Mutating a nanobody against a Thiobacillus protein

The target was the haemolysin-type calcium binding-related domain-containing protein from an unclassified Thiobacillus.

Target sequence: MVWEHGFQRDGACEHCLYRGGAGDDQITGSQGDDVFSGGTGADRIAGGLGNDTYIFGRGDSMDTVIENDTTAGNADVAQFLSGISADQIWFRQVGNNLETSIIGTSDKLVIKDWYLGSANHVEQFKTTDGAQTLLDSNVANLVNAMASFAPPAAGQTTLPQNYQDALAGVIAANWQ

Starting nanobody, numbered sequentially along the chain: EVQLVESGGGLVQAGGSLRLSCVASGIDFSKAVLAWYRQPPGNERDWVATIGIKISLYADSVKGRFTVSRDNAKNTLYLQMNSLEPEDTATYYCWDYDNQIWGQGTLVTVSS

A model of the two together, with the target as the first chain:
């Protein structure tokens, strides 16, 4: 199922692929296991029930994921596409939200209300190139370590030396 | 007792290659998070590379030239150094993040 800008579709299928395309989209998933790609623009994605995958890549701008799944054993995944390394993903608490961003860019995947309860979590963050996984239970280690630093400035696509020295160990320990 | 013992340092010409080893004992090596650091003469220790289970991270100054690897059967951490430059001259140390322990270091000298 494909979405256009400004349109919202009911989740009528199991195991759907949802694409927002260009523009600011609102995407509502089904009760099944869905895959979402917001595309470019500031997109809002409500995955619904089931084990959902939220695809995020460079140039996607700011996408907001609204999880609200209290189902025990759910396995929602935020999948970072090829060209994004684990040491290029910055984790930050912003209000009640978890903000993940690609360093040096304006590209952000925001998990709404992460800090209000585990029902709002994605359970795994994954990289494509290294096939590494960060579990939701380990996100706090990265958020806490990164909170000692300002996020890298626009155009800084690699970590400064002092950031690397402080963060390489925690990144390597938590991305499995 | 946790011990880290580096070896493989020496004198090498610019453009050459060298492989360093760090043999670990007293740790669960297959799950360890380990690093290489280097201390150039008269300077502070600088981070070089870190290796976890599925991830390797490199300082910008060595990316593409150095490779960190591990042999879990031998409890050994490696640093393969290619395209060496005089600026790579340093004492190289291995580091265990969990136990916060250094090895004793191995000296690498790169001559022009």
């Amino acid at each position: 199922m494909v979405w256009e800008h400004g349109f919202q579709r009911d989740g009528a299928c199991e195991h759907c692929l949802y694409r927002g395309g260009a523009g600011d989209d609102q995407i509502t998933g089904s009760q099944g296991d869905d895959v979402f790609s917001g595309g470019t623009g500031a997109d809002r994605i409500a995955g619904g029930l089931g084990n959902d995958t939220y695809i995020f890549g460079r140039g996607d701008s700011m996408d907001t994921v609204i999880e609200n799944d209290t189902t025990a054993g759910n396995a929602d995944v935020a999948q970072f596409l090829s060209g994004i390394s684990a040491d290029q993903i910055w984790f930050r608490q912003v209000g009640n939200n978890l903000e993940t961003s690609i360093i040096g860019t304006s590209d952000k995947l925001v998990i709404k209300d992460w800090y209000l309860g585990s029902a709002n979590h994605v359970e795994q963050f994954k990289t494509t190139d290294g096939a590494q996984t960060l579990l939701d239970s380990n996100v706090a280690n990265l958020v806490n370590a990164m909170a000692s630093f300002a996020p890298p400035a626009a155009g800084q696509t690699t970590l400064p030396q002092n950031y690397q020295d402080a963060l390489a160990g925690v990144i390597a320990a938590n991305w499995q | 007792e946790v011990q880290l013992v580096e070896s493989g340092g020496g004198l090498v010409q610019a453009g050459g290659s060298l492989r360093l080893s760090c043999v670990a004992s007293g740790i669960d090596f297959s799950k360890a998070v380990l690093a290489w650091y280097r201390q150039p003469p008269g300077n502070e220790r600088d981070w070089v590379a870190t290796i976890g289970i599925k991830i390797s991270l490199y300082a910008d100054s060595v990316k593409g030239r150095f490779t960190v690897s591990r042999d879990n059967a031998k409890n050994t951490l490696y640093l393969q150094m290619n395209s060496l430059e005089p600026e790579d001259t340093a004492t190289y140390y291995c580091w265990d993040y969990d136990n916060q322990i250094w090895g004793q270091g191995t000296l690498v000298t790169v001559s022009s």

All structures and binding effects described here were predicted by computation, and none was measured.

1. Y97H, in the binder's CDR3, was computed to be favorable relative to the starting design. Tyrosine had rested against G169 in a helix of the target, and histidine did the same. Glycine leaves the helix backbone exposed, and a smaller ring may have fitted there more comfortably, although the unchanged contact did not explain the gain. The Y97H design became the reference, the design on which further mutations were made and against which they were judged.

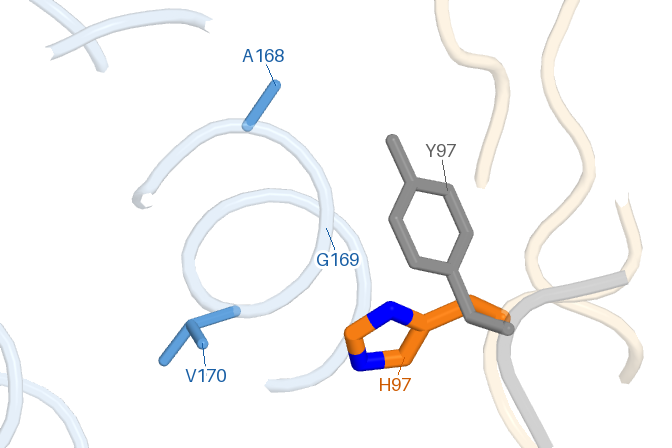
Y97H beside target A168, G169 and V170, with the old side chain in gray, the new one in orange and the target's residues in blue. Throughout, dashed lines are the polar contacts of just the one model drawn; the description keeps to bonds found in a majority of the models.

2. L57A, in CDR2, brought a large predicted loss and was not kept. Leucine had lain against target D87, A168 and I171, whereas the alanine variant could not be placed reliably on the target. A methyl group was probably too short to fill the space between these helical residues.

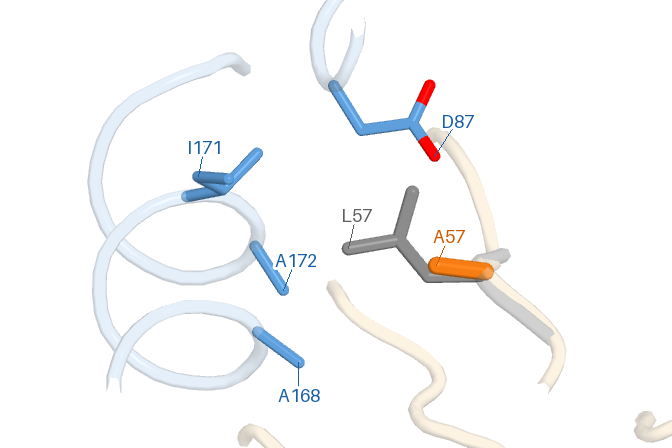
L57A laid onto the reference pose, with target D87, A168, I171 and A172.

3. K54Y, also in CDR2, was computed to be strongly unfavorable. Lysine had formed a hydrogen bond to the backbone of target A131, bonded through its own backbone to Q132, and lain against Q176. Of these, tyrosine kept only the Q176 contact. Elsewhere, target A172 gained contact with binder L57 and lost it with V33. A rigid aromatic ring may have been a poor substitute for a flexible, charged chain at this polar site, and lysine was retained.

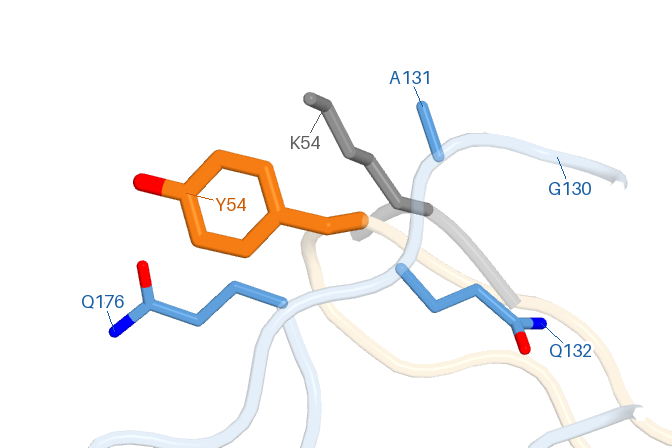
K54Y with target G130, A131, Q132 and Q176.

4. V33A, in CDR1, was expected to give a much weaker binder, and the reference stood. Valine had touched A172 and A173 on the target helix, but no dependable binding arrangement emerged with alanine. The mutation removed some nonpolar surface, yet the contacts alone did not explain so large a loss in this background.

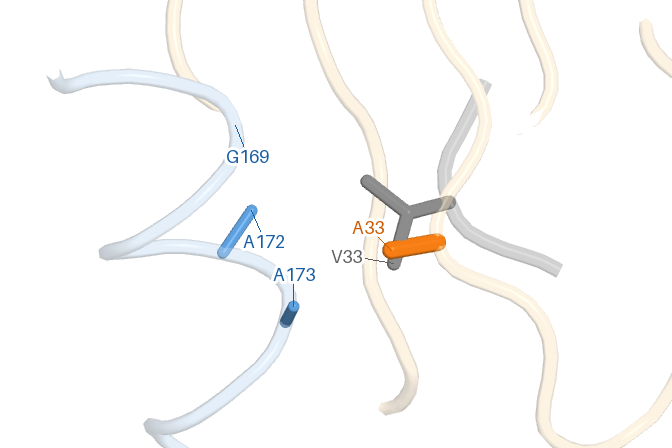
V33A with target G169, A172 and A173.

5. K54S led to a predicted loss and was set aside. Serine preserved the bond from the binder's backbone to target Q132 and the contact with Q176. It gave up the hydrogen bond to the A131 backbone and formed one to the Q176 backbone. The new bond apparently did not make up for the length or positive charge of lysine.

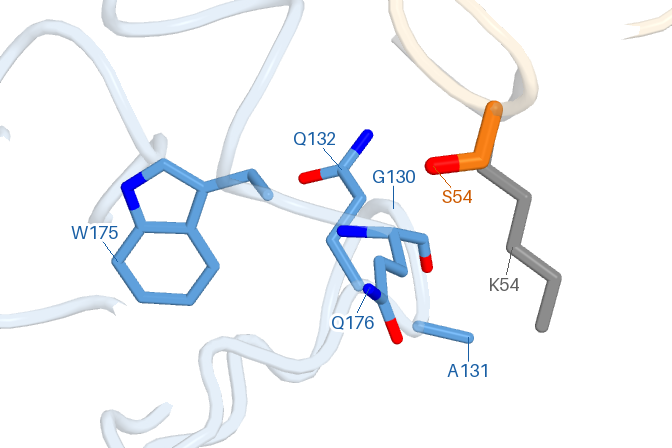
K54S with target A131, Q132, W175 and Q176.

6. T50I, in CDR2, was computed to be unfavorable, so threonine stayed. Threonine had met target A168, and isoleucine reached both A168 and A172. The wider contact did not account for the loss. Possibly the larger side chain crowded the helix, or the threonine hydroxyl had been useful within the binder.

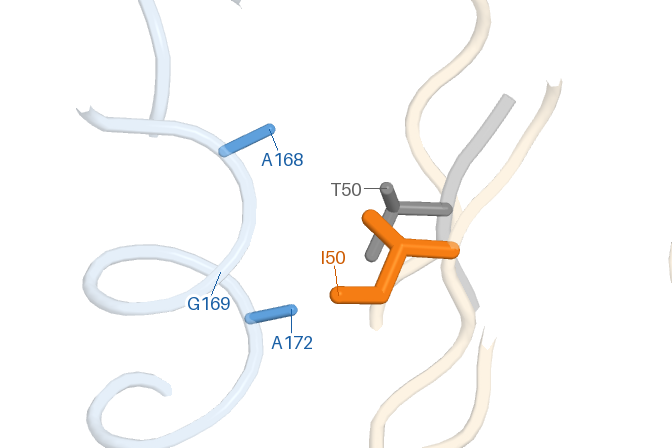
T50I with target A168, G169 and A172.

7. I53R, in CDR2, produced a predicted gain. Isoleucine had made no consistent contact with the target, while arginine just grazed Q176, the last residue of the target chain. A long, polar side chain may have suited this edge of the interface better than a hydrophobic one, though so light a contact was thin evidence for a mechanism. The reference now carried I53R/Y97H.

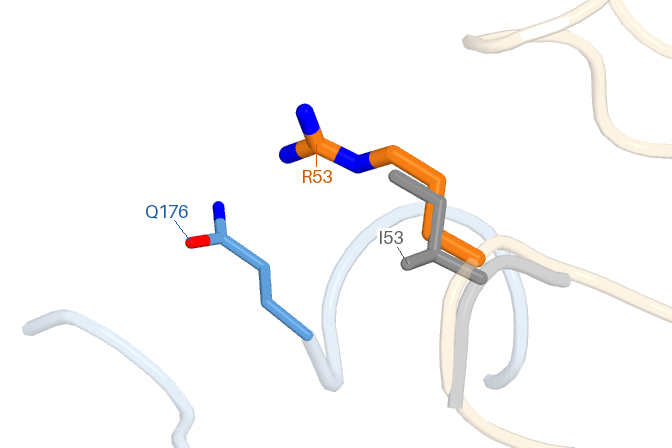
I53R with target Q176.

8. K54S, repeated with R53 beside it, was again expected to give a weaker binder. Serine touched target Q176 and bonded to its backbone as before, but this time the hydrogen bonds to both A131 and Q132 were missing. The neighboring arginine did not appear to stand in for lysine, which remained in the reference.

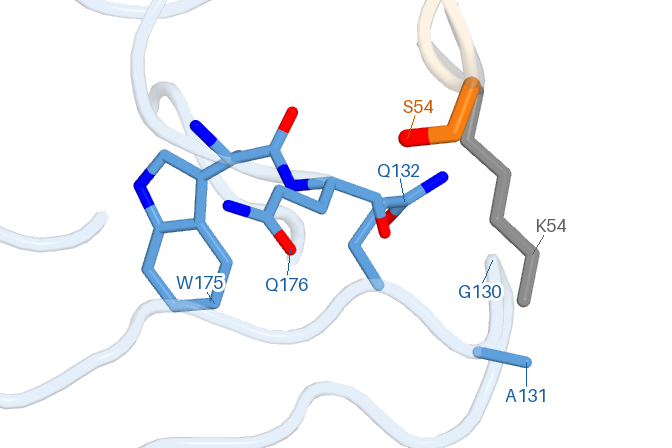
K54S with target G130, A131, Q132 and Q176.

9. L57F resulted in a predicted loss and was not carried forward. Phenylalanine maintained leucine's contacts with target D87, A168 and I171 and extended to A172, while the backbone of binder framework residue D60 gained a hydrogen bond to target Q161. These additions did not explain the outcome. A flat ring may simply have matched the site less well than a branched aliphatic chain.

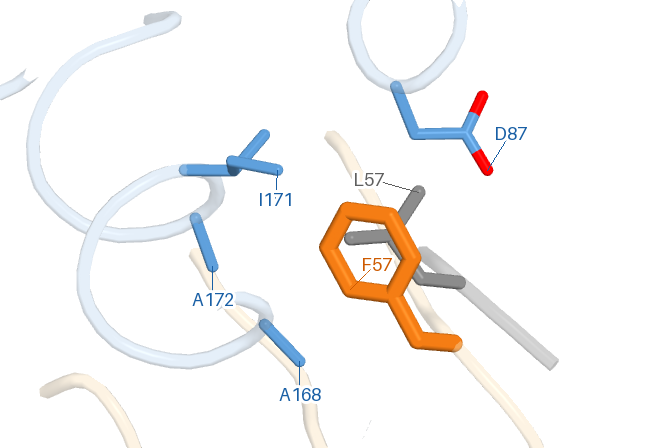
L57F with target D87, A168, I171 and A172.

10. L57R was computed to be highly unfavorable, and leucine was kept. Arginine could in principle have paired with target D87, but the variant had no well-defined position on the target. Leucine's other partners, A168 and I171, were nonpolar, and burying a large charged group against them probably cost more than a salt bridge could return.

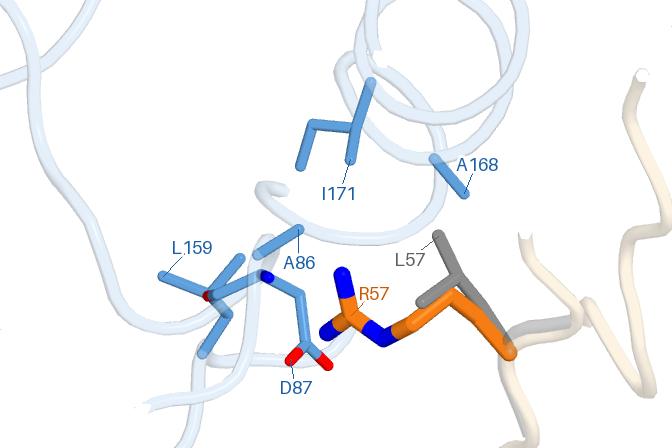
L57R laid onto the reference pose, with target A86, D87, L159, A168 and I171.

11. I55H, in CDR2, gave a large predicted loss and was discarded. Isoleucine had sat against target Q132, in a strand, and A172, in the helix. With histidine the complex could not be modelled with any certainty. A polar ring seemed ill suited to a space that a compact hydrocarbon had occupied.

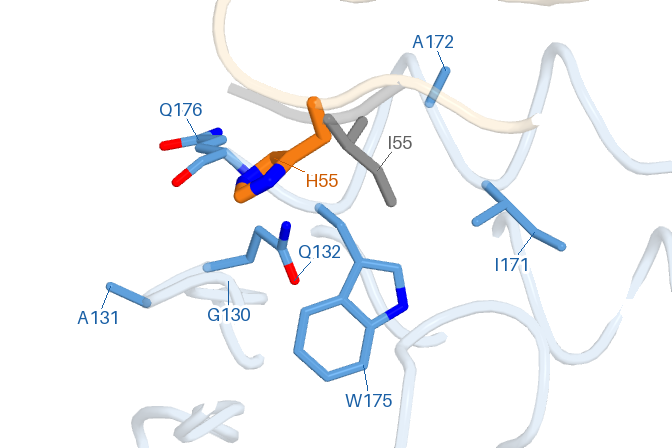
I55H laid onto the reference pose, with target residues including Q132, I171, A172 and W175.

12. I55W was expected to make a far weaker binder, leaving the reference unchanged. No reliable arrangement was found to replace the one in which isoleucine met target Q132 and A172. Tryptophan offered ample nonpolar surface, so this result and the histidine result together suggested that the position depended on size and shape.

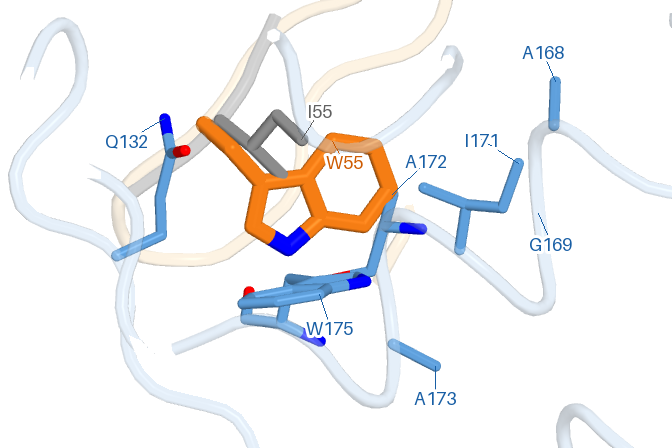
I55W laid onto the reference pose, with target residues including Q132, A168, I171, A172 and W175.

13. L57D incurred a large predicted loss and was dropped. The variant's placement was too uncertain for contacts to be assigned. In the reference geometry, aspartate would have put a negative charge near target D87 and withdrawn nonpolar cover from A168 and I171, either of which could have contributed.

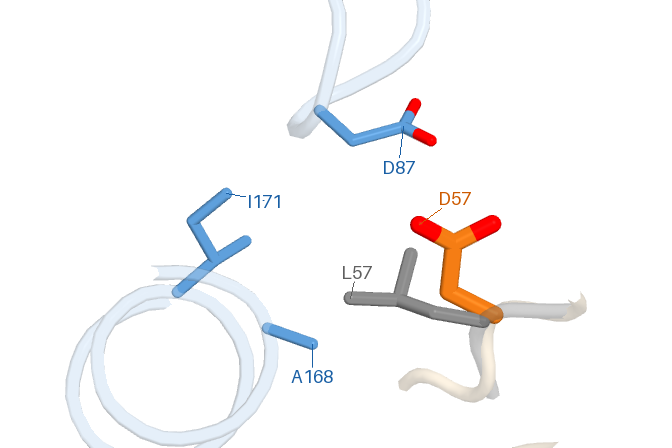
L57D laid onto the reference pose, with target D87, A168 and I171.

14. L57H was computed to be strongly unfavorable and was not adopted. The model settled on no clear binding mode. Histidine fared worse than phenylalanine had, which suggested that the patch formed by target D87, A168 and I171 tolerated a polar ring even less than a nonpolar one.

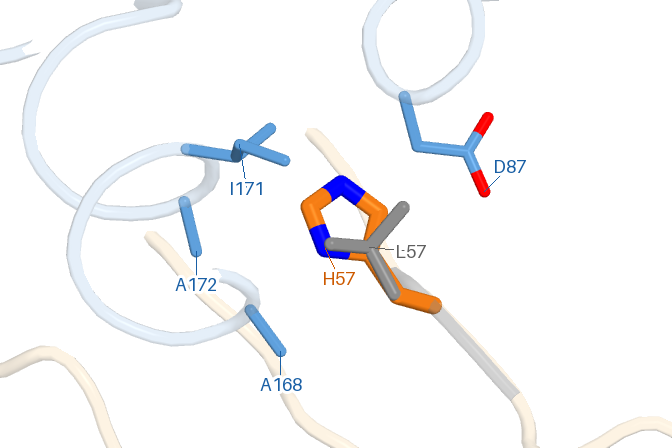
L57H laid onto the reference pose, with target D87, A168, I171 and A172.

15. L57A, now made on the I53R/Y97H reference, once more brought a large predicted loss. As in step 2, the variant lacked a trustworthy placement, and leucine stayed. The gain from R53 evidently did not relieve the need for a side chain large enough to reach target D87, A168 and I171.

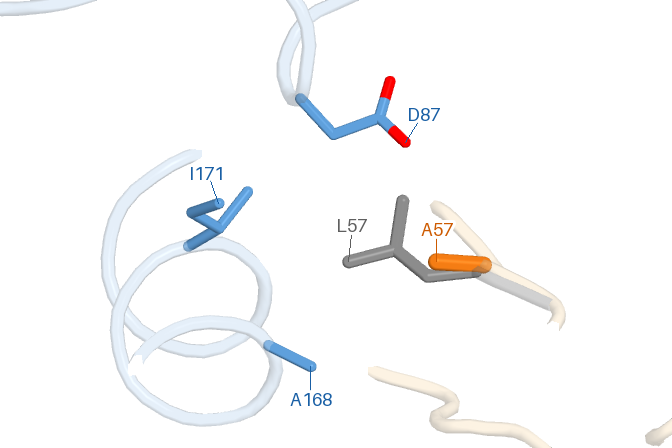
L57A laid onto the reference pose, with target D87, A168 and I171.

16. V33A, also repeated on the I53R/Y97H reference, was computed to be favorable and was carried forward. Valine had touched target G169, A172 and A173 in this background, and alanine kept A172 and A173. The backbone of binder D60 gained a hydrogen bond to target Q161, while binder I55 lost contact with Q132, so the smaller residue may have let the nanobody settle differently along the helix. The same mutation had caused a large predicted loss in step 4, and the backgrounds differed only by I53R. Its effect thus appeared to depend on position 53, though the contacts did not show how.

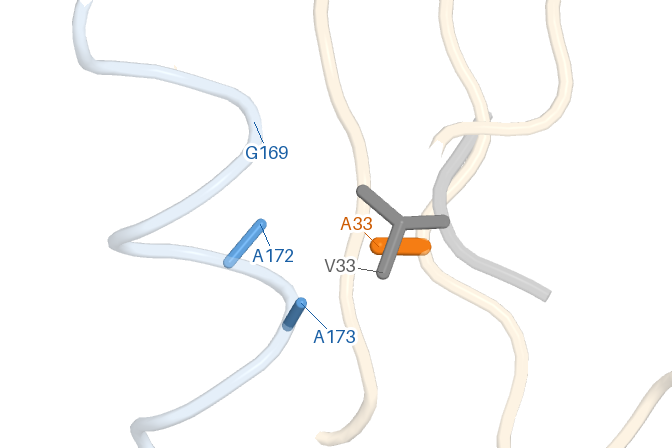
V33A with target G169, A172 and A173.

17. K54R was computed to be about neutral, and the reference kept lysine. Arginine preserved the bond from the binder's backbone to target Q132 and the contact with Q176. It lost the hydrogen bond to A131 but also leaned against Q132. The A131 bond therefore seemed dispensable when a long, positively charged side chain remained in place.

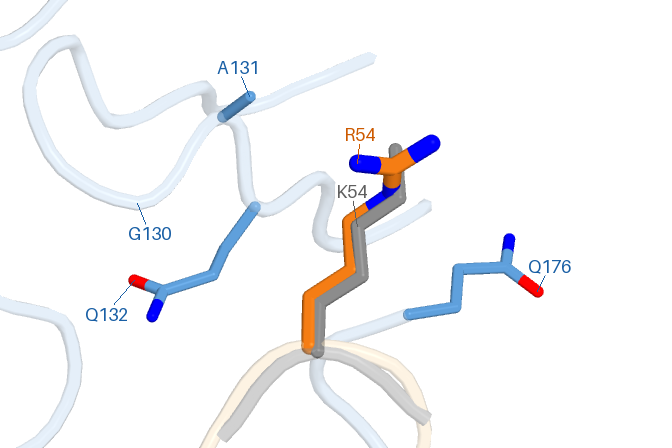
K54R with target G130, A131, Q132 and Q176.

18. K54G was expected to yield a much weaker binder and was rejected. Where lysine had engaged target A131, Q132 and Q176, the glycine variant gave no dependable model of the complex. Removing the side chain would have eliminated its contacts and may also have loosened the CDR2 backbone that bonded to Q132.

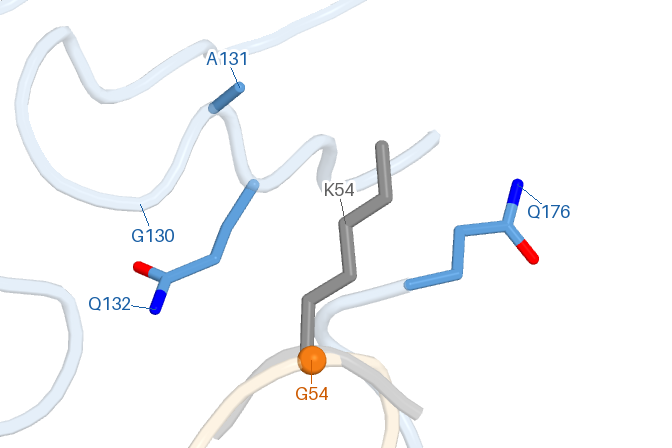
K54G laid onto the reference pose, with target G130, A131, Q132 and Q176.

The best design overall was V33A/I53R/Y97H, the reference from step 16. It was expected to be a much stronger binder than the starting nanobody, and its interface was modelled with confidence.

Final sequence: EVQLVESGGGLVQAGGSLRLSCVASGIDFSKAALAWYRQPPGNERDWVATIGRKISLYADSVKGRFTVSRDNAKNTLYLQMNSLEPEDTATYYCWDHDNQIWGQGTLVTVSS

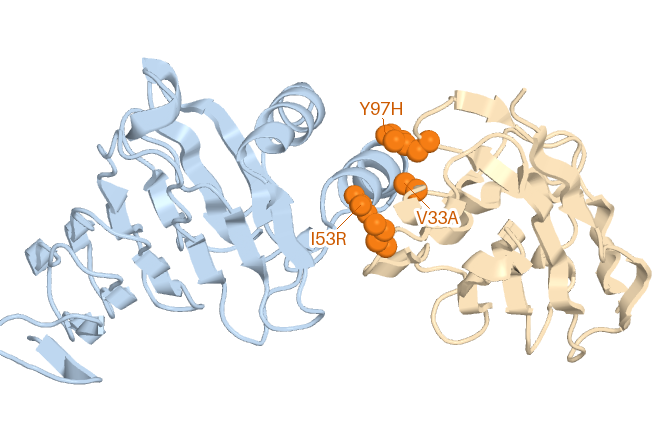
The whole final complex, with the target in pale blue, the binder in pale orange and the side chains of V33A/I53R/Y97H as orange spheres.

The predictions favored a binder that covered the small residues of the target helix from A168 to A173 with closely fitting side chains of modest size. Binder L57, against target D87 and A168, and I55, against A172, appeared to need branched aliphatic groups, since every replacement tried was unfavorable. Threonine was preferred to isoleucine at binder position 50, beside target A168, and histidine to tyrosine at position 97, which met G169, V170 and A173 in the final model. Alanine at position 33, against target A172 and A173, was favored only with R53 present. In the binder's framework, W47 lay against target Q164, D165 and A168, and the D60 backbone bonded to Q161, but neither position was tested by mutation.

At the polar edge formed by the target's A131 backbone, Q132 and Q176, the predictions favored long, positively charged side chains. Lysine and arginine served about equally at binder position 54, and R53 formed a hydrogen bond to Q176 in the final model. The changes to avoid were alanine, charged residues or rings at position 57, rings at position 55, and glycine, serine or tyrosine at position 54. Extra contact from a bulkier residue, as with T50I and L57F, was not enough for a predicted gain.